# A nanobody against a Rhizobium/Agrobacterium helix-turn-helix protein

## The starting interface

The target was a helix-turn-helix protein from the Rhizobium/Agrobacterium group, and the starting design was a 124-residue nanobody, numbered here sequentially along its chain.

Target sequence: MITAAQIRGARAMIGLSLEELSTASNLPVSAVAAVETEDAAPASNIVHALKAALEAHGIVFLASGNLDAGGPGIRLKLRDDEDDGIRPENLNSTNDD

Starting design: QVQLQESGGGLVQAGGSLRLSCAASGRTSSLMAMGWFRQAPGKEREFVATVFLISGFLVYADFVKGRFTLSRDNAKNMVYLQMNSLKPEDTAVYYCGARRFALGVRNPSEYDYWGQGTQVTVSS

In silico complex, binder last:
Amino acid sequence: MITAAQIRGARAMIGLSLEELSTASNLPVSAVAAVETEDAAPASNIVHALKAALEAHGIVFLASGNLDAGGPGIRLKLRDDEDDGIRPENLNSTNDD
Amino acid sequence: QVQLQESGGGLVQAGGSLRLSCAASGRTSSLMAMGWFRQAPGKEREFVATVFLISGFLVYADFVKGRFTLSRDNAKNMVYLQMNSLKPEDTAVYYCGARRFALGVRNPSEYDYWGQGTQVTVSS
Repeated sequence: MITAAQIRGARAMIGLSLEELSTASNLPVSAVAAVETEDAAPASNIVHALKAALEAHGIVFLASGNLDAGGPGIRLKLRDDEDDGIRPENLNSTNDD
Repeated sequence: QVQLQESGGGLVQAGGSLRLSCAASGRTSSLMAMGWFRQAPGKEREFVATVFLISGFLVYADFVKGRFTLSRDNAKNMVYLQMNSLKPEDTAVYYCGARRFALGVRNPSEYDYWGQGTQVTVSS
């Protein structure tokens, strides 16, 4: 399960207010604030909604407990340029020049 | 590479309306967000509004206060800023910006691509 710190960090990286994240996740502002302030163990459905909203806005949450490069983290999603790039078989350009 | 071209600026009397357009071309599928900033002479580039291109979620600066509406046409890679109830304080060059990462959506230093700007002048 992702942590309050990861949620706070992700929101800060994007630059969304609590109110904006509330709107994006369809949660009351109080619910978002409670998760971020660690007032109590958050309900899993609330954490899931926040995670989904942040992922839809370009966040990738890095799993905790993985022995890869360290503990839990966050990173920014990179979109590939599929719609106007060269196809995998090294085909012709799709531009109209 | 992404190219952005603004249009729709001009001279309007206070209380009037203008609609700005931004056309994106090139590798537009790599973009996470597109938005508008403005810059008055001698001032820093100021955030106006942005849209997240996947979700459609909109973010506005506080001074907008419902006067401006950001919209988009995904099929045409167009973003529009409808500006109503214009005030002389809205006079500025308006820039379309676009970004590949969802980092600091209000921060102009985090935008990867910019148009050349379109002048909006609101007479008193």

All structures and binding effects described here were computed, and none has been checked by experiment.

The binder's CDR2 laid Phe52 against target Ile14, Leu16 and His57, and Phe57 against target Glu20, Thr23, Ala24 and His57. In CDR3, Phe101 and Leu103 covered target Met13 and Leu76 to Leu78, while Gly104 and Val105 made backbone hydrogen bonds with target Met13 and Ile14. Binder Arg106 formed a salt bridge with target Glu20. CDR1 lay along the target's charged tail, from Arg79 to Asp84.

Each candidate carried one or two mutations and was compared with the parent sequence, meaning the best design up to that point.

## The side chains of CDR3 and CDR2

With F101L in CDR3, predicted affinity held. Leucine kept the phenylalanine's packing on target Leu76 and Leu78 but no longer reached Lys77, and binder Arg27 lost touch with target Asp84. An aliphatic side chain apparently served these two leucines as well as a ring did. The parent sequence stayed unchanged.

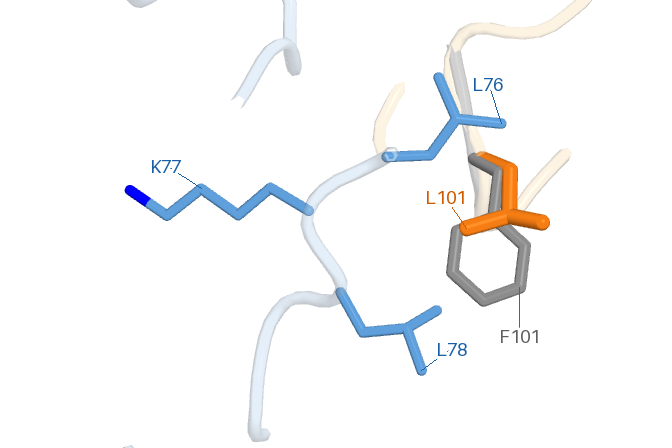
F101L beside target Leu76, Lys77 and Leu78, with the old side chain in gray, the new one in orange and target residues in blue. These views use one predicted model apiece and draw its polar contacts as dashes; the discussion ignores those that don't recur across predictions.

F57A in CDR2 left predicted affinity far below that of the parent sequence. The phenylalanine had spanned target Glu20, Thr23, Ala24 and His57, and with alanine no reliable complex could be modeled. A methyl group was probably too small to cover that helical surface.

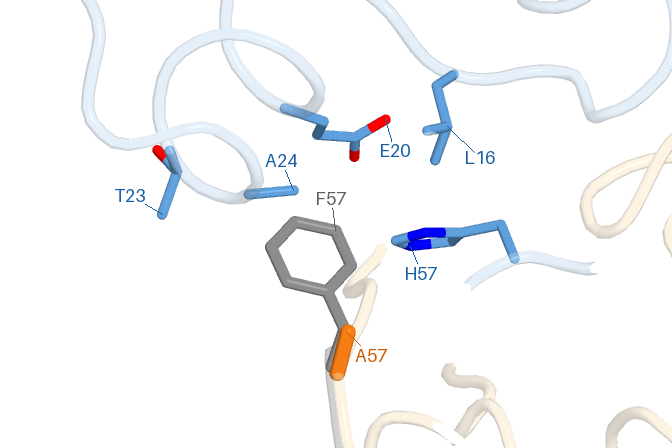
F57A with target Leu16, Glu20, Thr23, Ala24 and His57.

As a variant of the parent sequence, F101Y/L103F was a weaker predicted binder. Tyr101 still met target Leu76 and Leu78, though not Lys77, and Phe103 kept the contacts with Met13 and Leu76. Elsewhere, binder Arg27, Ser55 and Val105 lost their packing on target Asp84, His57 and Ile14, respectively. The added bulk may have kept neighboring parts of the binder from settling.

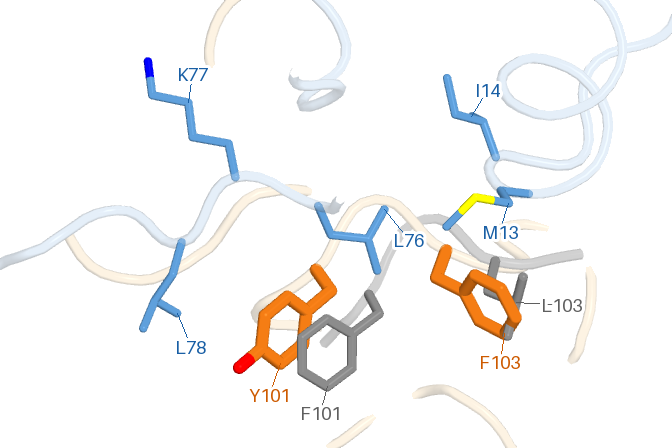
F101Y/L103F with target Met13, Ile14, Leu76, Lys77 and Leu78.

## Around the target's tail and Ile14

As a result of S29R/R100G, predicted affinity fell. Arg29 traded the serine's backbone hydrogen bond to target Arg79 and packing on Asp83 for a salt bridge with Asp80, while Gly100 gave up a marginal contact with Lys77 and Leu78. The binder shifted, its Leu31 and Met32 let go of target Arg79, and its Arg27 left Asp84. The new charge pair evidently did not offset these losses.

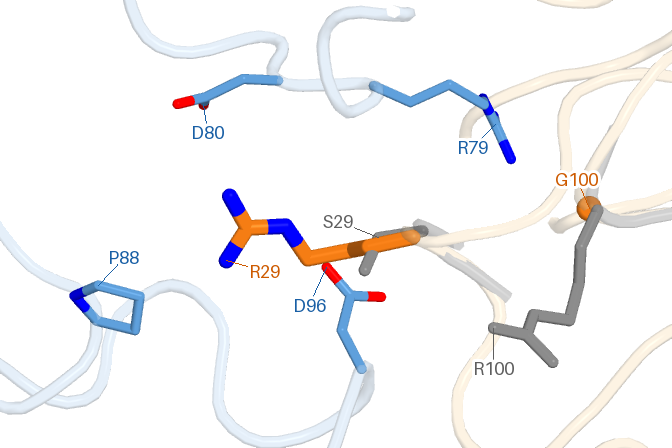
S29R/R100G with target Arg79, Asp80, Pro88 and Asp96, the old binder laid onto the new pose.

For I54Y/V105I, modeled affinity improved over the parent sequence. Tyr54 packed on target Arg79 as isoleucine had, and Ile105 kept both the backbone hydrogen bond and the packing with target Ile14. A ring can lie flat against arginine and an extra methyl group can fill space, but the contacts showed no clear cause. CDR1 even lost its backbone hydrogen bonds to target Arg79 and its contact with Asp84. This candidate became the parent sequence.

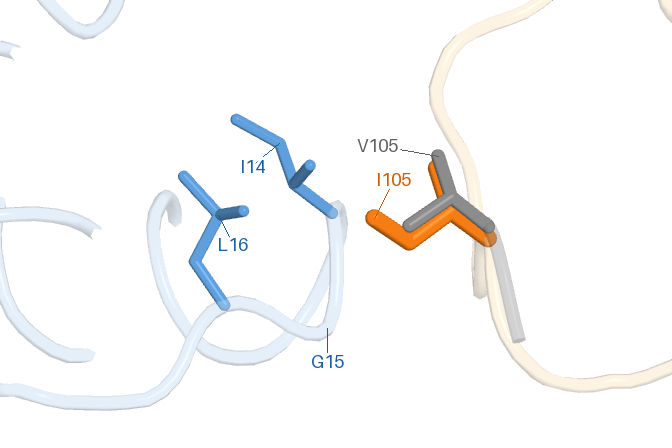
V105I beside target Ile14, Gly15 and Leu16.

## The surface around target His57

V59H/G104K was predicted to bind about as well as the parent sequence. Where valine had only packed on target Glu20, His59 packed on Leu16, Glu20 and His57 and hydrogen-bonded to the last two. Lys104 preserved the glycine's backbone bonds. However, the pose moved: binder Ser55 left target His57 for Ala56, Phe52 lost target Ile14, and Met32 reached target Gly58. Gains and losses seemed to cancel, and the pair was not kept.

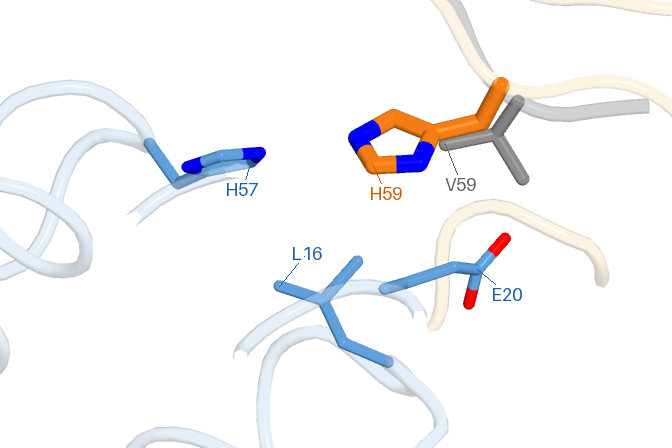
V59H with target Leu16, Glu20 and His57.

With S55D/F57L, expected affinity decreased. Asp55 retained the serine's hydrogen bond and packing with target His57. Leu57 kept target Thr23, Ala24 and His57 but exchanged Glu20 for Leu16, and binder Tyr54 gained target Ala56. Leucine may have covered the helix less well than a flat ring, or the aspartate may have been costly to shield from water.

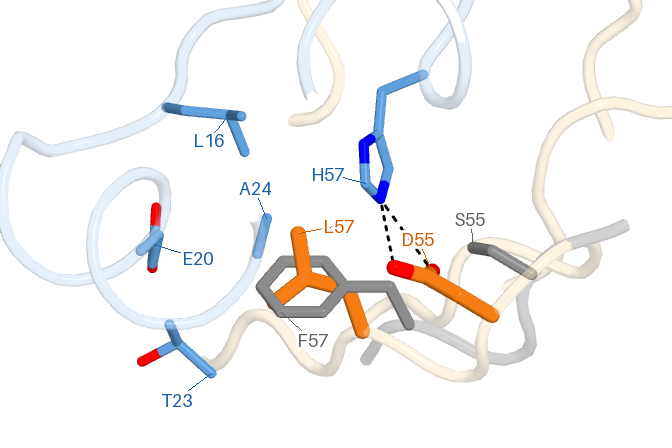
S55D/F57L with target Leu16, Glu20, Thr23, Ala24 and His57.

## The tail and the patch at target Leu76

S29Y in CDR1 left predicted affinity level with the parent sequence. Ser29 by then only grazed target Arg79 and Asp81, whereas tyrosine packed on Glu82 in a shifted pose. A contact with this charged, probably mobile tail seemed to add little, and the mutation was not carried forward.

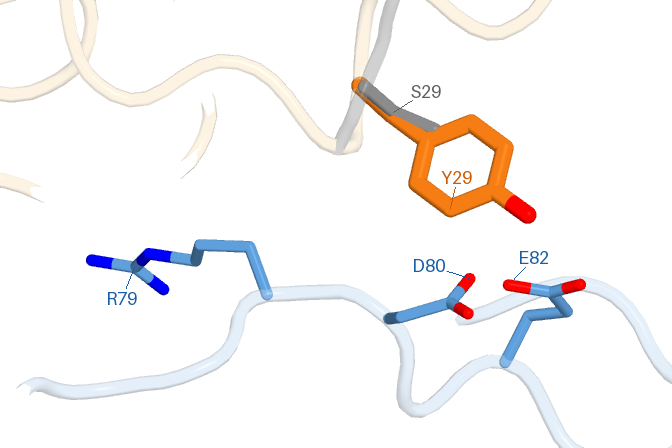
S29Y with target Arg79, Asp80 and Glu82, the old binder laid onto the new pose.

The F101Y/L103R candidate was a much weaker predicted binder than the parent sequence. No dependable pose remained to replace the packing on target Met13 and Leu76 to Leu78. Tyr101 had docked earlier alongside Phe103, in a different parent, so suspicion fell mainly on placing arginine's charge against the nonpolar Met13 and Leu76.

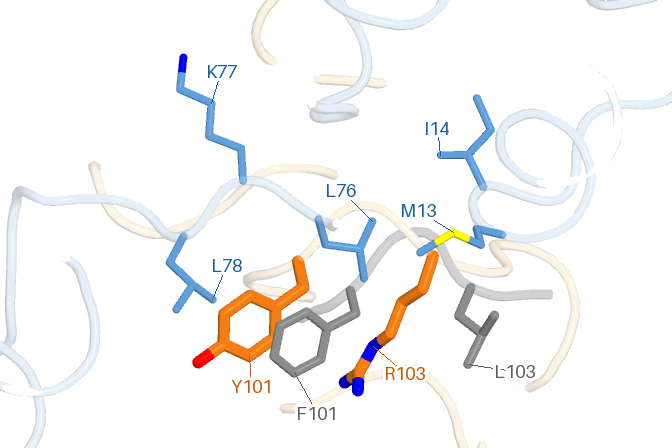
F101Y/L103R with target Met13, Ile14, Leu76, Lys77 and Leu78.

## The CDR2 face and the backbone at target Ile14

As a result of Y54H/F57S, computed affinity dropped sharply. Tyr54 had rested on target Arg79 and Phe57 on the surface from Glu20 to Ala24 and His57, but the candidate had no credible pose. Given the alanine result, a small side chain at binder position 57 could have been enough to explain this, leaving the effect of His54 unknown.

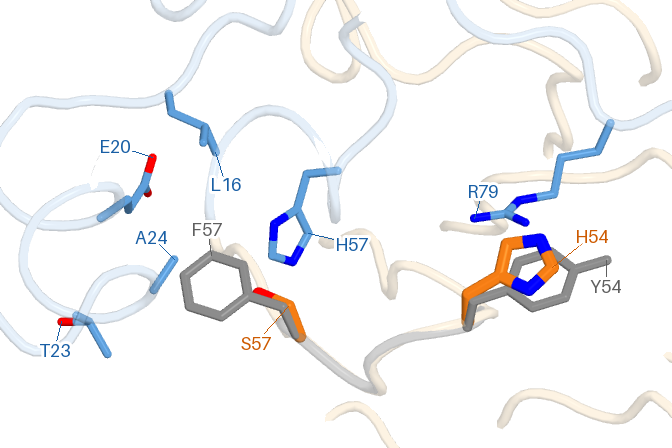
Y54H/F57S with target Leu16, Glu20, Thr23, Ala24, His57 and Arg79, the variant laid onto the earlier design's pose.

For M32N/G104I, predicted affinity was greatly diminished, and the binder could not be placed with confidence. Met32 had packed on target Arg79, and Gly104 had bonded to the backbone of Met13 and Ile14. Lysine had fitted at 104, so size alone was an unlikely cause. Isoleucine's branching near the backbone may have strained the loop, or the methionine may have been needed.

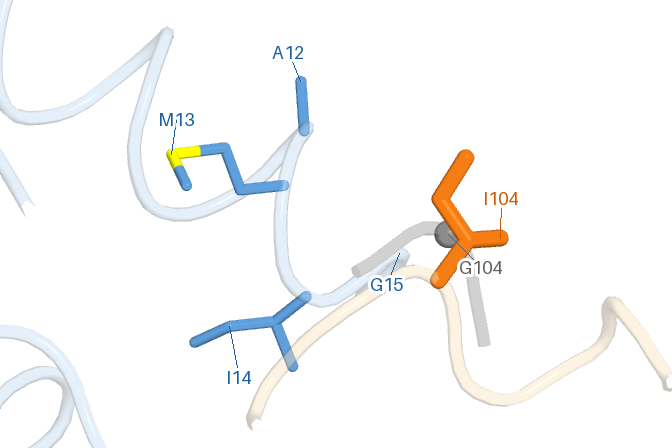
G104I with target Ala12, Met13, Ile14 and Gly15.

As a variant of the parent sequence, S55Y was expected to bind far more weakly. The serine had packed on and hydrogen-bonded to target His57, and tyrosine gave no trustworthy pose. Since aspartate had kept both contacts, the position seemed to have room for a short polar group but not a large ring.

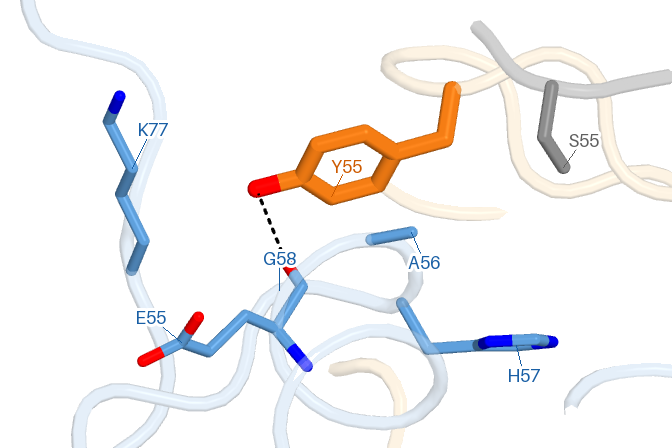
S55Y with target Glu55, Ala56, His57, Gly58 and Lys77.

## CDR1 and binder position 52

With R27H/S29T, predicted affinity held. In the parent sequence Arg27 formed a salt bridge with target Asp81, whereas His27 found no lasting partner. Thr29 brushed target Arg79 and Asp80, much as serine had brushed Arg79 and Asp81. The salt bridge appeared dispensable, perhaps because water competes well for exposed charges. Neither mutation was kept.

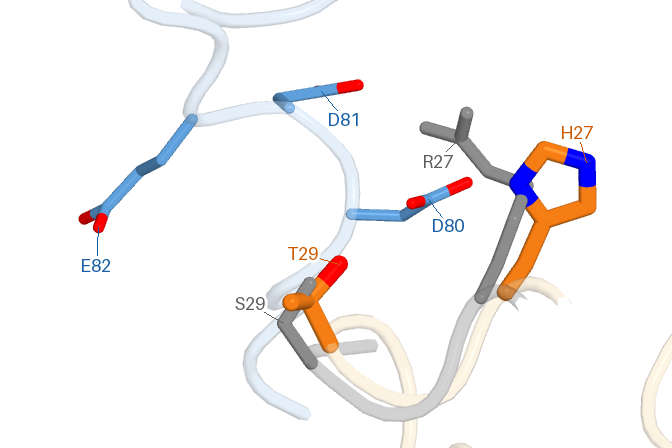
R27H/S29T with target Asp80, Asp81 and Glu82.

F52N in CDR2 put modeled affinity far below that of the parent sequence. The phenylalanine had packed on target Ile14 and His57, and with asparagine the docking became uncertain. A small polar amide was presumably a poor cover for that largely nonpolar spot.

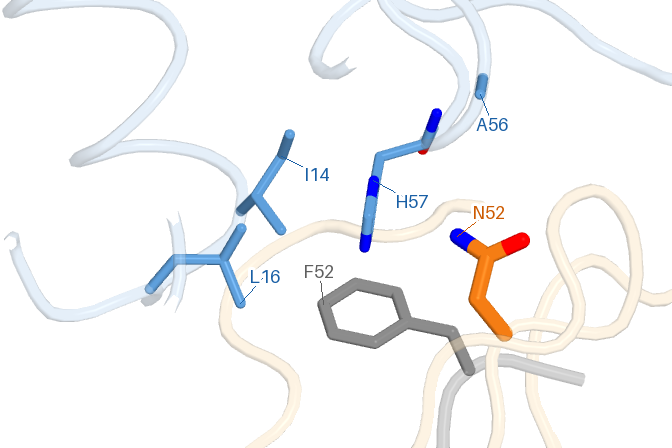
F52N with target Ile14, Leu16, Ala56 and His57.

The F52M/I105Y candidate was a far weaker predicted binder, also without a reliable pose. Both original side chains had packed on target Ile14, with Phe52 also reaching His57 and Ile105 supplying a backbone bond. Methionine may have lacked the ring's shape, or tyrosine may have crowded the backbone pairing; the two effects could not be separated.

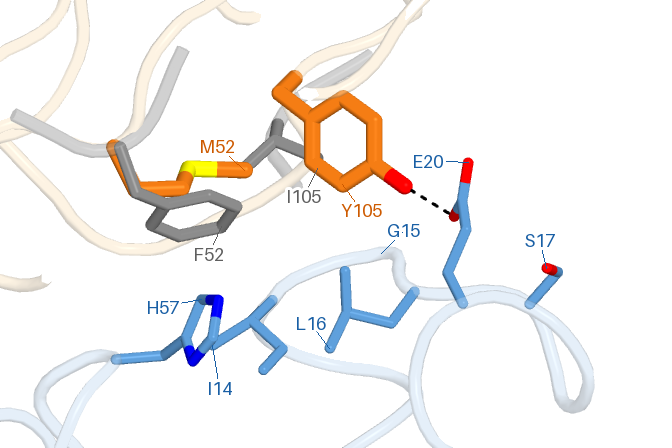
F52M/I105Y with target Ile14, Gly15, Leu16, Ser17, Glu20 and His57.

After R27N, expected affinity was about the same. The salt bridge to target Asp81 gave way to a glancing contact with Asp80. This single mutation supported the view that the arginine contributed little, and the parent sequence stood.

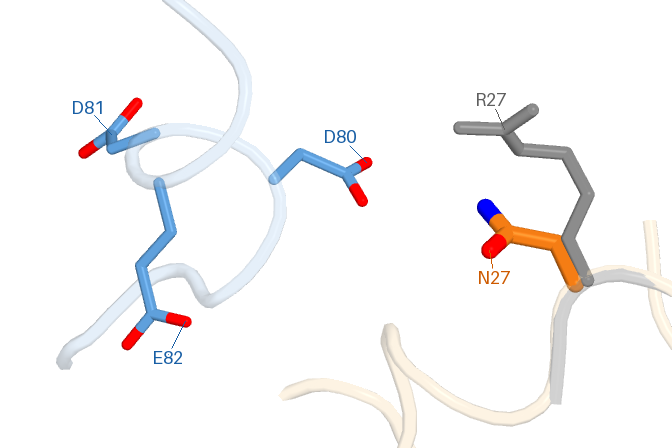
R27N with target Asp80, Asp81 and Glu82.

R27I retained the predicted affinity of the parent sequence. Isoleucine lost the bridge to target Asp81 and made no persistent contact of its own. Binder position 27 thus seemed indifferent to charge or polarity, and Arg27 stayed.

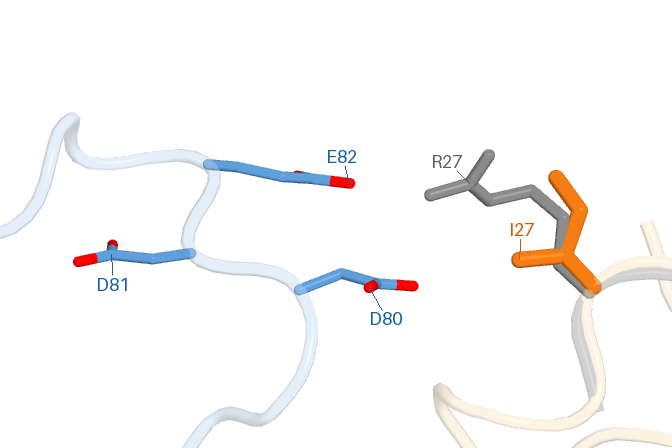
R27I with target Asp80, Asp81 and Glu82.

## The CDR3 loop

As a variant of the parent sequence, G104N was a stronger predicted binder. Asparagine made the same backbone hydrogen bonds to target Met13 and Ile14 as glycine, so the contacts did not explain the gain. Asparagine tolerates many of the turn conformations that glycine adopts while being less flexible, and it may have steadied the loop. This candidate became the parent sequence.

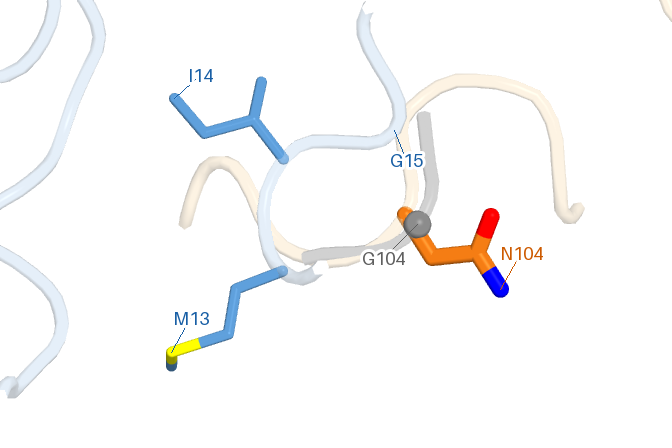
G104N with target Met13, Ile14 and Gly15.

As a result of F101L/S109E, predicted affinity increased. Leu101 again kept target Leu76 and Leu78 and released Lys77, while neither serine nor glutamate at 109 made steady contact with the target. F101L alone had been neutral in the starting design, so the gain could have come from Glu109 indirectly or from leucine suiting the altered loop. Both mutations were kept.

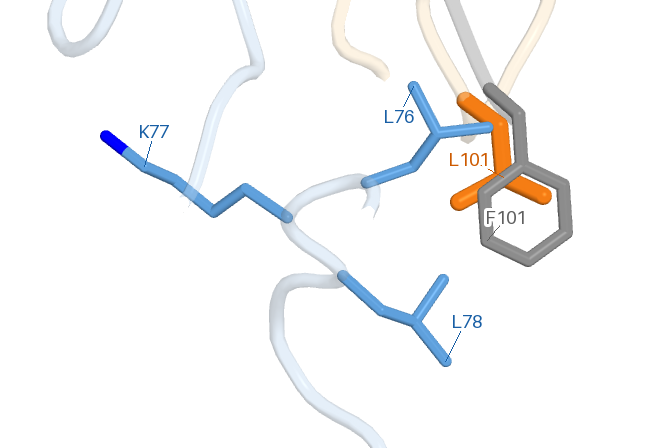
F101L with target Leu76, Lys77 and Leu78.

## What this target wants from a binder

The best design overall carried I54Y/F101L/G104N/V105I/S109E. It had a confidently modeled interface and was predicted to bind far better than the starting design.

Final design: QVQLQESGGGLVQAGGSLRLSCAASGRTSSLMAMGWFRQAPGKEREFVATVFLYSGFLVYADFVKGRFTLSRDNAKNMVYLQMNSLKPEDTAVYYCGARRLALNIRNPEEYDYWGQGTQVTVSS

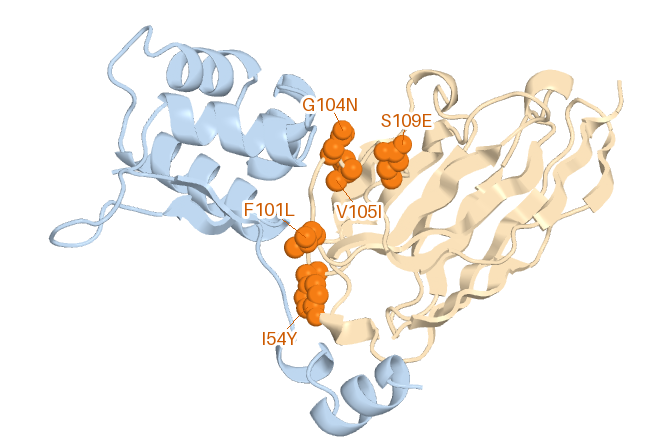
The final complex, with the target in pale blue, the binder in pale orange and the side chains that differ from the start as orange spheres.

The predictions favored a binder anchored by CDR2 and CDR3. In CDR2, that meant phenylalanine at 52 against target Ile14 and His57, phenylalanine at 57 across Glu20, Thr23, Ala24 and His57, and a small hydrogen-bonding residue at 55. Tyr54 on target Arg79 was favored as part of a pair with Ile105.

In CDR3, they favored moderately sized nonpolar side chains at 101 and 103 over target Met13, Leu76 and Leu78. Positions 104 and 105 paired with the backbone of target Met13 and Ile14, best with asparagine and isoleucine among the residues tried. Binder Arg106 kept its bonds to target Gly15 and Glu20 in the final design, although it was never varied.

The clearest things to avoid were a small side chain at 57, a small polar one at 52 and a large ring at 55. Arginine or added bulk at 103, isoleucine at 104 and tyrosine at 105 were also suspect, though each was seen only alongside another mutation. Altering CDR1 contacts with the target's acidic tail through positions 27 and 29 brought no predicted gain.